Tuning a minibinder against an archaeal JAB domain-containing protein

Target sequence: MYIRKEALELILGASREIYPNEFGGMLRGTDDVIEEVLLIPGSIFGDRFASTRFDMVPIDHSIIGSVHSHPSNSFEPSGADLRYFKRLGKIHLIVRKPYGSIVDIAAYDRGGKRISLEPKNR

Starting binder sequence: RRLSDRSLRRIARRILREVRRNGRLVVVRDRLSLEEQIRLIRLLREVGREFGLEDAPFLIRLARFYEQ

In silico complex, binder last:
Amino acid sequence: MYIRKEALELILGASREIYPNEFGGMLRGTDDVIEEVLLIPGSIFGDRFASTRFDMVPIDHSIIGSVHSHPSNSFEPSGADLRYFKRLGKIHLIVRKPYGSIVDIAAYDRGGKRISLEPKNR
Amino acid sequence: RRLSDRSLRRIARRILREVRRNGRLVVVRDRLSLEEQIRLIRLLREVGREFGLEDAPFLIRLARFYEQ
């Protein structure tokens, strides 16, 4: 899976900016490339990434998954994260402290299995 | 030219009024740099608490800084 540089840098920067609160959003893109991040106001305004409102989010086929930050140095999915991944999209990103580069991002499939993530310069 | 926090806060309020009115996808047409988008996210959080939109299921799409 690839991620455009602009989306990568927004995720890292936003996660740092709102720490210790959790950043969250949806991923727009293709089967192969994460192109942009859509902001979810409920997840921006809360203290934690809240998945309870995702069944009300307008969905089209270009929304391929989700992203959220952890306020810790772990990107391992919680049990709640795994239940959330099953309902939403095919790709899920978790971002950990210090939110410095792509090494601080883990990508998972719908079942919570780790998958590769690489930056796309073009 | 770098936008001030005051200007970005005004944009945040406009976005949140549109979210409340439309209830779906709000497209931000302002051409914001990456740094301004990151600050806007923080300001959306601050202003959003004033609007009581913590549970809103709406999406906000920021205009891309770079042309693809």
């Amino acid at each position: 899976m690839y991620i455009r540089k602009e989306a990568l840098e927004l995720i890292l920067g936003a996660s740092r900016e709102i720490y210790p609160n959790e950043f969250g959003g949806m991923l727009r893109g293709t089967d192969d490339v994460i192109e942009e991040v859509l902001l979810i106001p409920g997840s921006i305004f809360g203290d934690r990434f809240a998945s309870t409102r995702f069944d009300m989010v307008p969905i089209d086929h270009s929304i391929i998954g989700s992203v959220h930050s952890h306020p810790s140095n772990s990107f391992e999915p919680s049990g709640a994260d795994l239940r959330y991944f099953k309902r939403l999209g095919k790709i899920h990103l978790i971002v950990r402290k210090p939110y410095g580069s792509i090494v601080d991002i883990a990508a998972y499939d719908r079942g919570g299995k780790r998958i590769s993530l690489e930056p796309k310069n073009r | 030219r770098r936008l001030s926090d005051r200007s970005l806060r005004r944009i945040a309020r406009r976005i949140l009024r549109e979210v409340r009115r439309n209830g779906r996808l709000v497209v931000v047409r302002d051409r914001l740099s990456l740094e301004e988008q990151i600050r806007l996210i923080r300001l959306l959080r601050e202003v959003g608490r004033e609007f009581g939109l913590e549970d809103a299921p709406f999406l906000i799409r920021l205009a891309r800084f770079y042309e693809q």

The site on this JAB domain-containing protein includes a helix that mixes nonpolar Leu10 and Ala14 with acidic Glu6, Glu9 and Glu17, a strand carrying Glu36, Leu38 and Leu39, and nearby loops. The 68-residue binder lays its second helix against the target helix and its second strand along the target strand. All structures and binding effects here are computed, not measured, and may be mistaken.

Each trial alters the best design so far, the incumbent, and is compared with it.

Q: What do Gln37Asn in the second helix and Leu59Pro and Arg61Glu in the second strand do?

A: Predicted binding is weaker. Proline gives up Leu59's packing on target Leu38 and Val57 for target Pro58, and generally suits strands poorly. Reversing the charge at 61 trades a salt bridge with target Glu36 for one with target Arg28, leaving a like charge nearby either way.

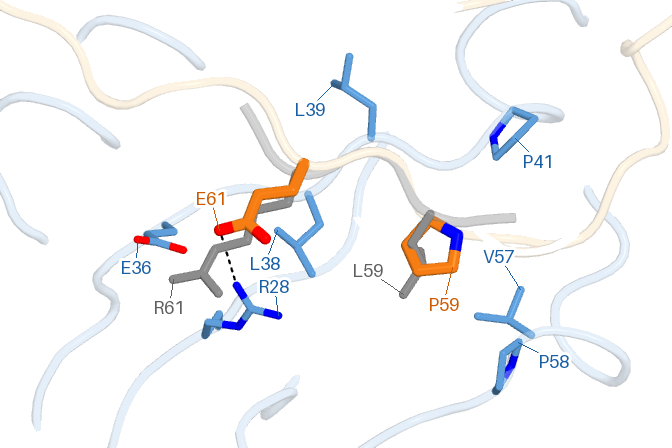
Leu59Pro and Arg61Glu near target Arg28, Glu36, Leu38 and Pro58, with old side chains gray, new ones orange and target residues blue. These views use one predicted model apiece and draw its polar contacts as dashes; some don't hold up in repeat predictions, and the text doesn't count them.

Q: What about Ile41Leu in the second helix, with Glu54Gln in a loop?

A: The pair scores below the incumbent. Position 41 keeps target Ala14 and Leu39 but exchanges Leu10 and Phe23 for Ile44, while position 54 stays on target Phe45. Side-chain shape at 41 may therefore matter.

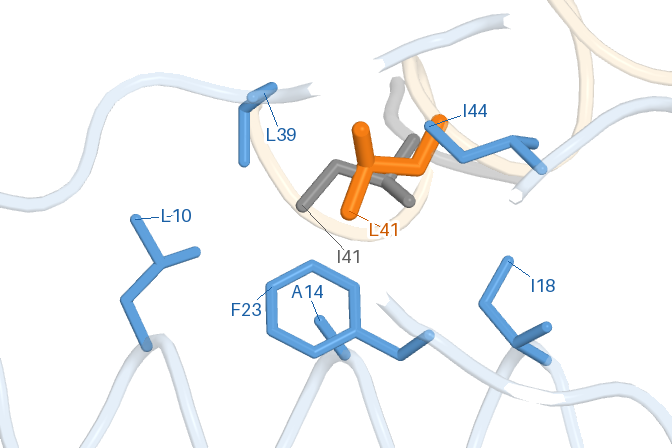
Ile41Leu among target Leu10, Ala14, Phe23, Leu39 and Ile44.

Q: How do Ile38Arg in the helix, Phe58Leu in the loop and Leu62Gly in the strand fare?

A: They are predicted to be very damaging, and the binder cannot be placed reliably. Ile38 lies against target Gly13 and Glu17, and Leu62 against target Leu39, so losing both nonpolar side chains is a plausible cause.

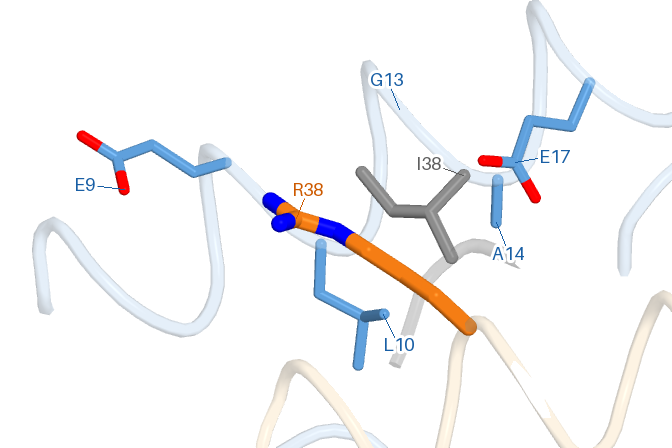
Ile38Arg beside target Gly13 and Glu17.

Q: What follows from Arg42Tyr and Leu44Asp in the helix, plus Arg64Val in the tail?

A: The variant scores far below the incumbent, with no dependable binding arrangement. It removes the arginines that pair with target Glu17 and Glu35 and puts an acid near nonpolar target Leu39 and Phe45. Any of these could contribute.

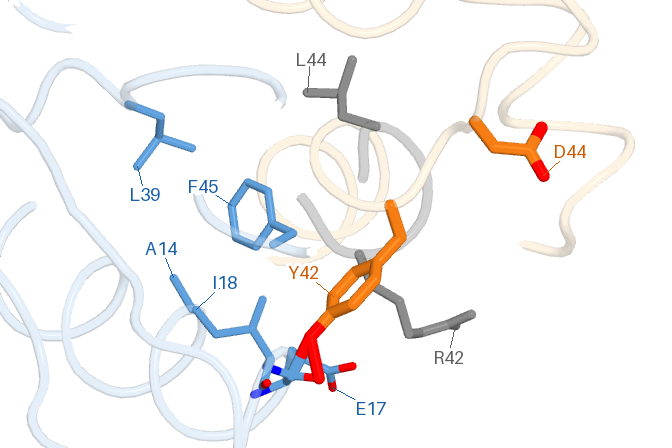
Arg42Tyr and Leu44Asp with target Glu17, Leu39 and Phe45.

Q: And Arg24Met in a loop, with Leu34Arg in the second helix?

A: Predicted binding weakens. Met24 settles against target Pro58, and Arg34 forms a salt bridge with target Glu9 but loses the leucine's contact with target Leu10. That nonpolar contact may be worth more than the charge pair.

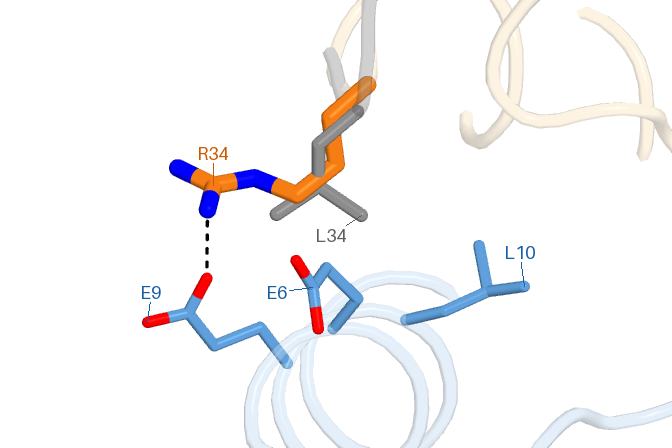
Leu34Arg near target Glu6, Glu9 and Leu10.

Q: What happens with Arg45Ala in the helix and Phe58Val in the loop?

A: They are predicted to be tolerated, scoring about level, and are not kept. Arg45's hydrogen bonds to target Asn21, Ile44 and Gly46 and its salt bridge to target Asp47 disappear, leaving only packing on Ile44. Position 58 still just grazes the target. The polar network seems dispensable, unless the valine offsets its loss.

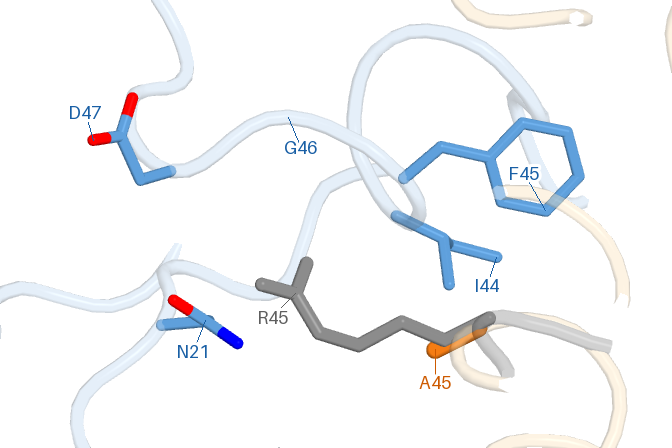
Arg45Ala with target Asn21, Ile44, Gly46 and Asp47.

Q: What comes of Arg49Pro in the second helix, with Phe58Val and Tyr66Ala in loops?

A: Predicted binding is stronger, and this becomes the incumbent. Pro49 makes no lasting contact, Val58 brushes target Leu39, Ile40 and Pro41 as phenylalanine does, and Ala66 just reaches target Glu6. Binder Leu44 gains packing on target Ile44, which suggests an indirect effect, but the contacts single out no substitution.

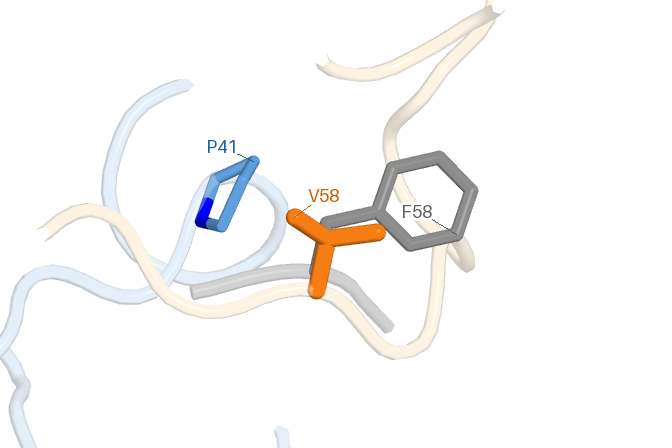
Phe58Val beside target Pro41.

Q: How does the strand respond to Leu59Phe and Ile60Trp?

A: Predicted binding is far weaker, and the binder's position becomes uncertain. In the incumbent, Leu59 nestles against target Met26, Leu38 and Val57, while Ile60 contacts target Leu39 and Pro41 and shares a backbone hydrogen bond with Leu39. Two bulky rings may crowd this pairing.

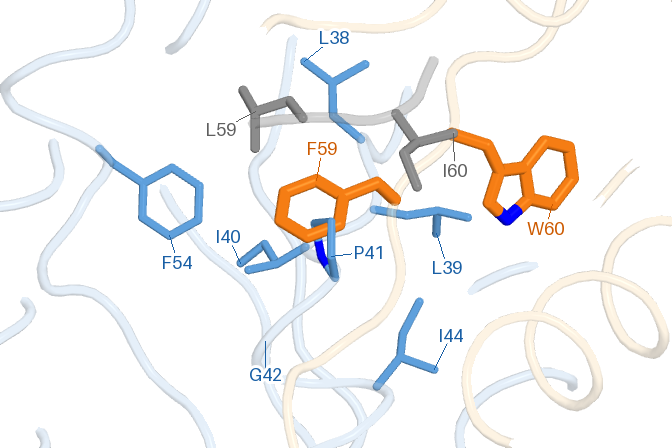
Leu59Phe and Ile60Trp laid onto the earlier pose, near target Leu38, Leu39 and Pro41.

Q: What do the loop substitutions Ala56Ser and Pro57Gly do?

A: They are predicted to be advantageous and are carried forward. Neither old residue holds a steady contact in the incumbent, whereas Ser56 skims target Ile40 and Gly57 skims target Met56 and Val57. Binder Phe65 gains packing on target Glu6, and binder Glu54 leaves target Phe45. A more flexible loop may let the binder settle differently.

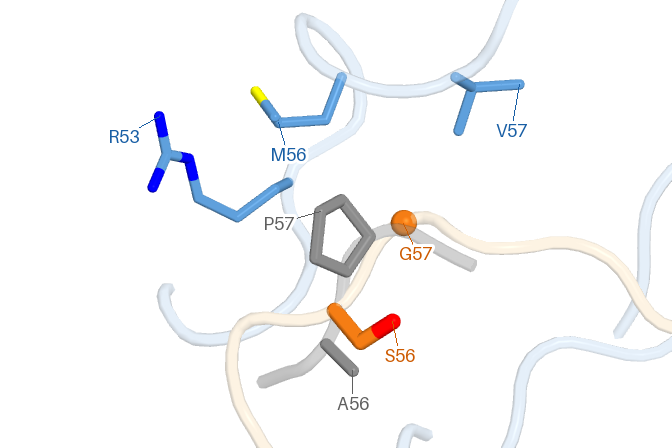
Ala56Ser and Pro57Gly near target Arg53, Met56 and Val57.

Q: What about Arg24Leu and Phe65His, both in loops?

A: Predicted binding is essentially unchanged, so the incumbent stays. Leucine rests on target Pro58 just as arginine does, while histidine loosens the contact with target Glu6. Neither position appears very demanding, though opposing effects could cancel.

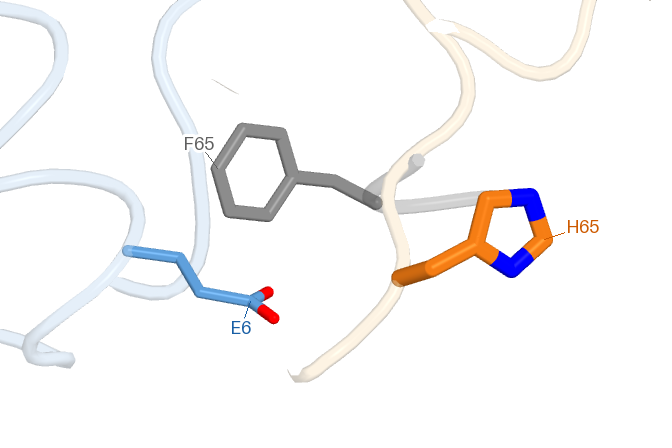
Phe65His beside target Glu6, with the old binder laid onto the new pose.

Q: How do Leu53Phe and Phe65Leu in loops fare with Leu59Arg in the strand?

A: They score far below the incumbent and yield no trustworthy complex. Leu53 has little contact to lose, and Phe65 leans on target Glu6. The likeliest culprit is a charge where Leu59 meets nonpolar target Leu38 and Val57.

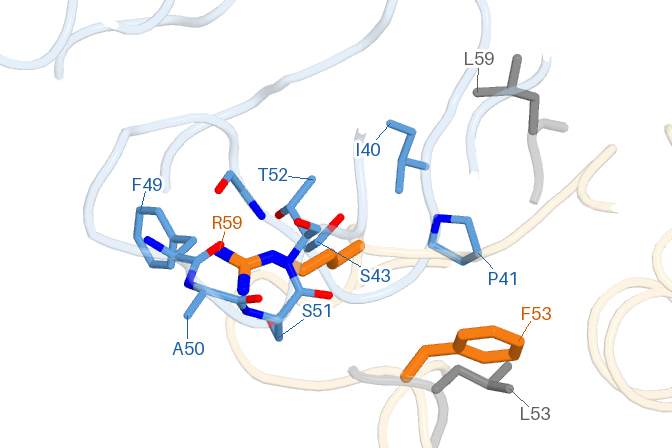
Leu59Arg and Leu53Phe laid onto the earlier pose, with target Ile40, Pro41 and Ile44.

Q: And Leu34Phe in the helix, with Phe65Met in the tail?

A: This pair is predicted to be damaging. Phe34 keeps target Glu9, but both it and binder Ile41 lose target Leu10, and Met65 hardly reaches target Glu6. The ring may fit poorly between the helices.

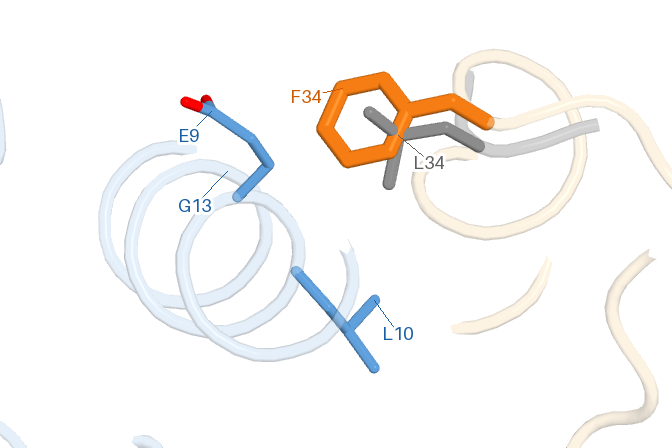
Leu34Phe against target Glu9, Leu10 and Gly13.

Q: What results from Arg42Phe in the helix, Asp55Met in the loop and Leu62Ala in the strand?

A: Predicted binding is much weaker, with no reliable placement. Asp55 only brushes target Arg53, so the larger costs are probably losing Arg42's salt bridge to target Glu17 and shortening the side chain that covers target Leu39.

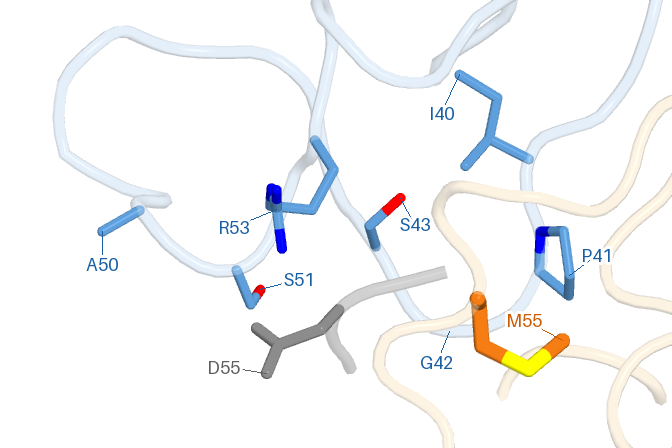
Asp55Met laid onto the earlier pose, near target Ile40, Pro41 and Arg53.

Q: What do Leu34Ile in the helix, Arg61Gln in the strand and Phe65Ile in the tail do?

A: They score below the incumbent. Position 34 shifts from target Leu10 to Glu6, and Ile65 has no lasting contact. Gln61 replaces a like-charge encounter with target Arg28 with a hydrogen bond, but forfeits the salt bridge to target Glu36. The losses seem to outweigh that relief.

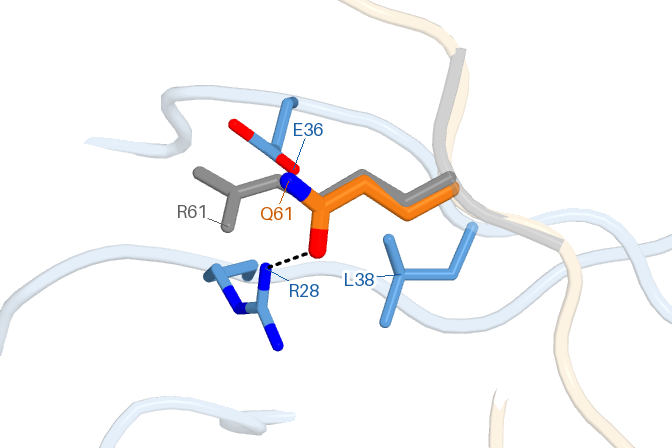
Arg61Gln among target Arg28, Glu36 and Leu38.

Q: What about Arg61His and Leu62Phe in the strand, with Phe65Met?

A: Predicted binding is weaker. His61 keeps target Glu36 through a hydrogen bond instead of a salt bridge, and Phe62 still covers target Leu39. Met65 leaves target Glu6, and binder Ile41 loses target Leu10, so several losses may add up.

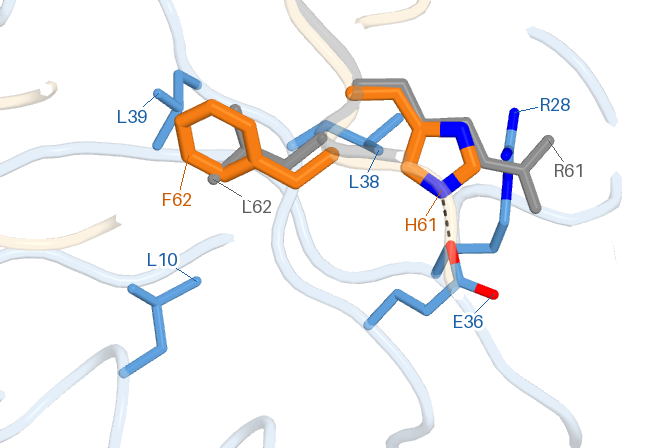
Arg61His and Leu62Phe with target Glu36, Leu38 and Leu39.

Q: How do Arg39Phe in the helix and Leu53Ala in the loop fare?

A: They are predicted to be damaging. Position 39 stays at the fringe of target Glu17, Ala53 gains target Phe45, and binder Arg61 loses packing on target Glu36. These modest shifts do not clearly explain the result.

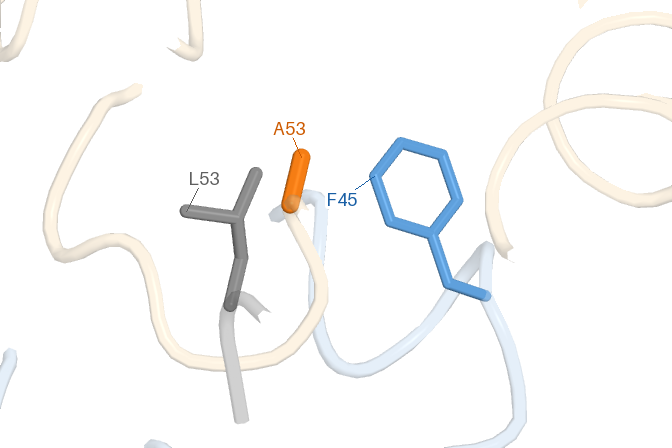
Leu53Ala beside target Phe45.

Q: What happens with Arg42Lys in the helix and Val58Leu in the loop?

A: The variant scores far below the incumbent. Lysine preserves the salt bridge to target Glu17, and Leu58 now presses on target Pro41. However, binder Ile41, Ile60 and Phe65 lose packing on target Leu10, Leu39 and Glu6, respectively. One or both of these conservative substitutions may displace the binder.

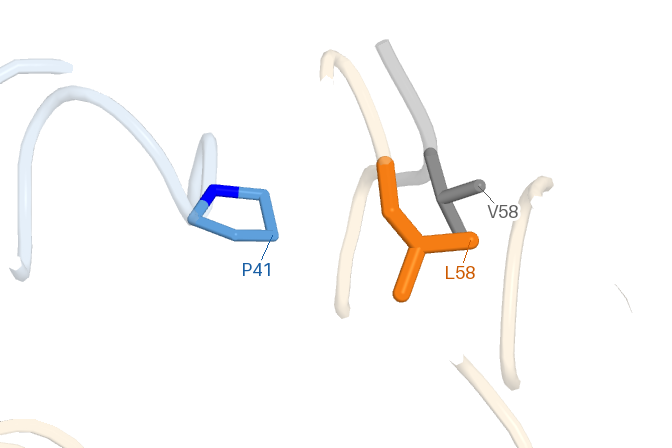
Val58Leu beside target Pro41.

Q: And the helix substitutions Ile41Tyr and Arg42Asn?

A: They are predicted to be severely damaging. Tyr41 keeps target Phe23 and Leu39 but trades Leu10 and Ala14 for Ile18, perhaps because it is too large. Short, neutral Asn42 cannot form the salt bridge with target Glu17.

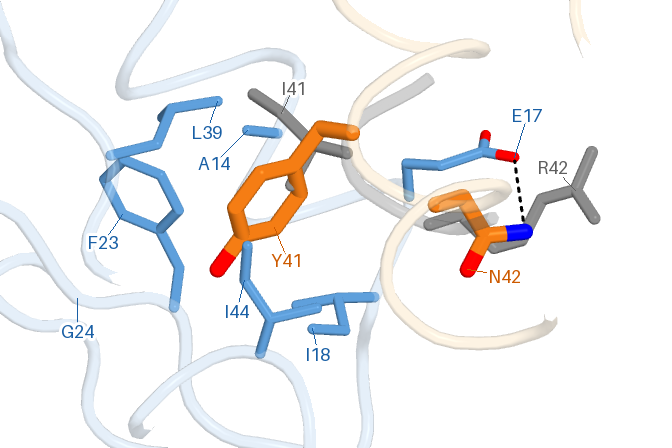
Ile41Tyr and Arg42Asn among target Ala14, Glu17, Ile18, Phe23 and Leu39.

The best design carries Arg49Pro, Ala56Ser, Pro57Gly, Phe58Val and Tyr66Ala. It scores far above the start, and its interface is predicted with confidence.

Final binder sequence: RRLSDRSLRRIARRILREVRRNGRLVVVRDRLSLEEQIRLIRLLREVGPEFGLEDSGVLIRLARFAEQ

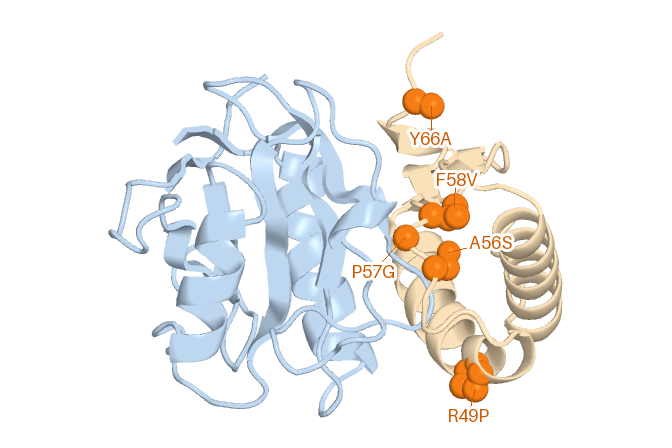
The final complex, with the target pale blue, the binder pale orange and side chains that differ from the start as orange spheres.

Against this target, the predictions favor medium-sized aliphatic side chains at the core. On the binder's helix, Leu34 covers target Leu10, Ile38 lies over target Gly13, and Ile41 fits among target Leu10, Ala14, Phe23 and Leu39. On its strand, Leu59, Ile60 and Leu62 cover target Leu38 and Leu39, with Ile60 supplying a backbone hydrogen bond. Binder Arg42 and Arg61 add salt bridges to target Glu17 and Glu36.

Since the substitutions come in groups, individual preferences are inferences. Still, the predictions argue against rings, charges, proline or truncation in the aliphatic core, and against replacing those two arginines. They favor leaving the core intact and adjusting its edges, especially with compact residues in the loop leading into the second strand.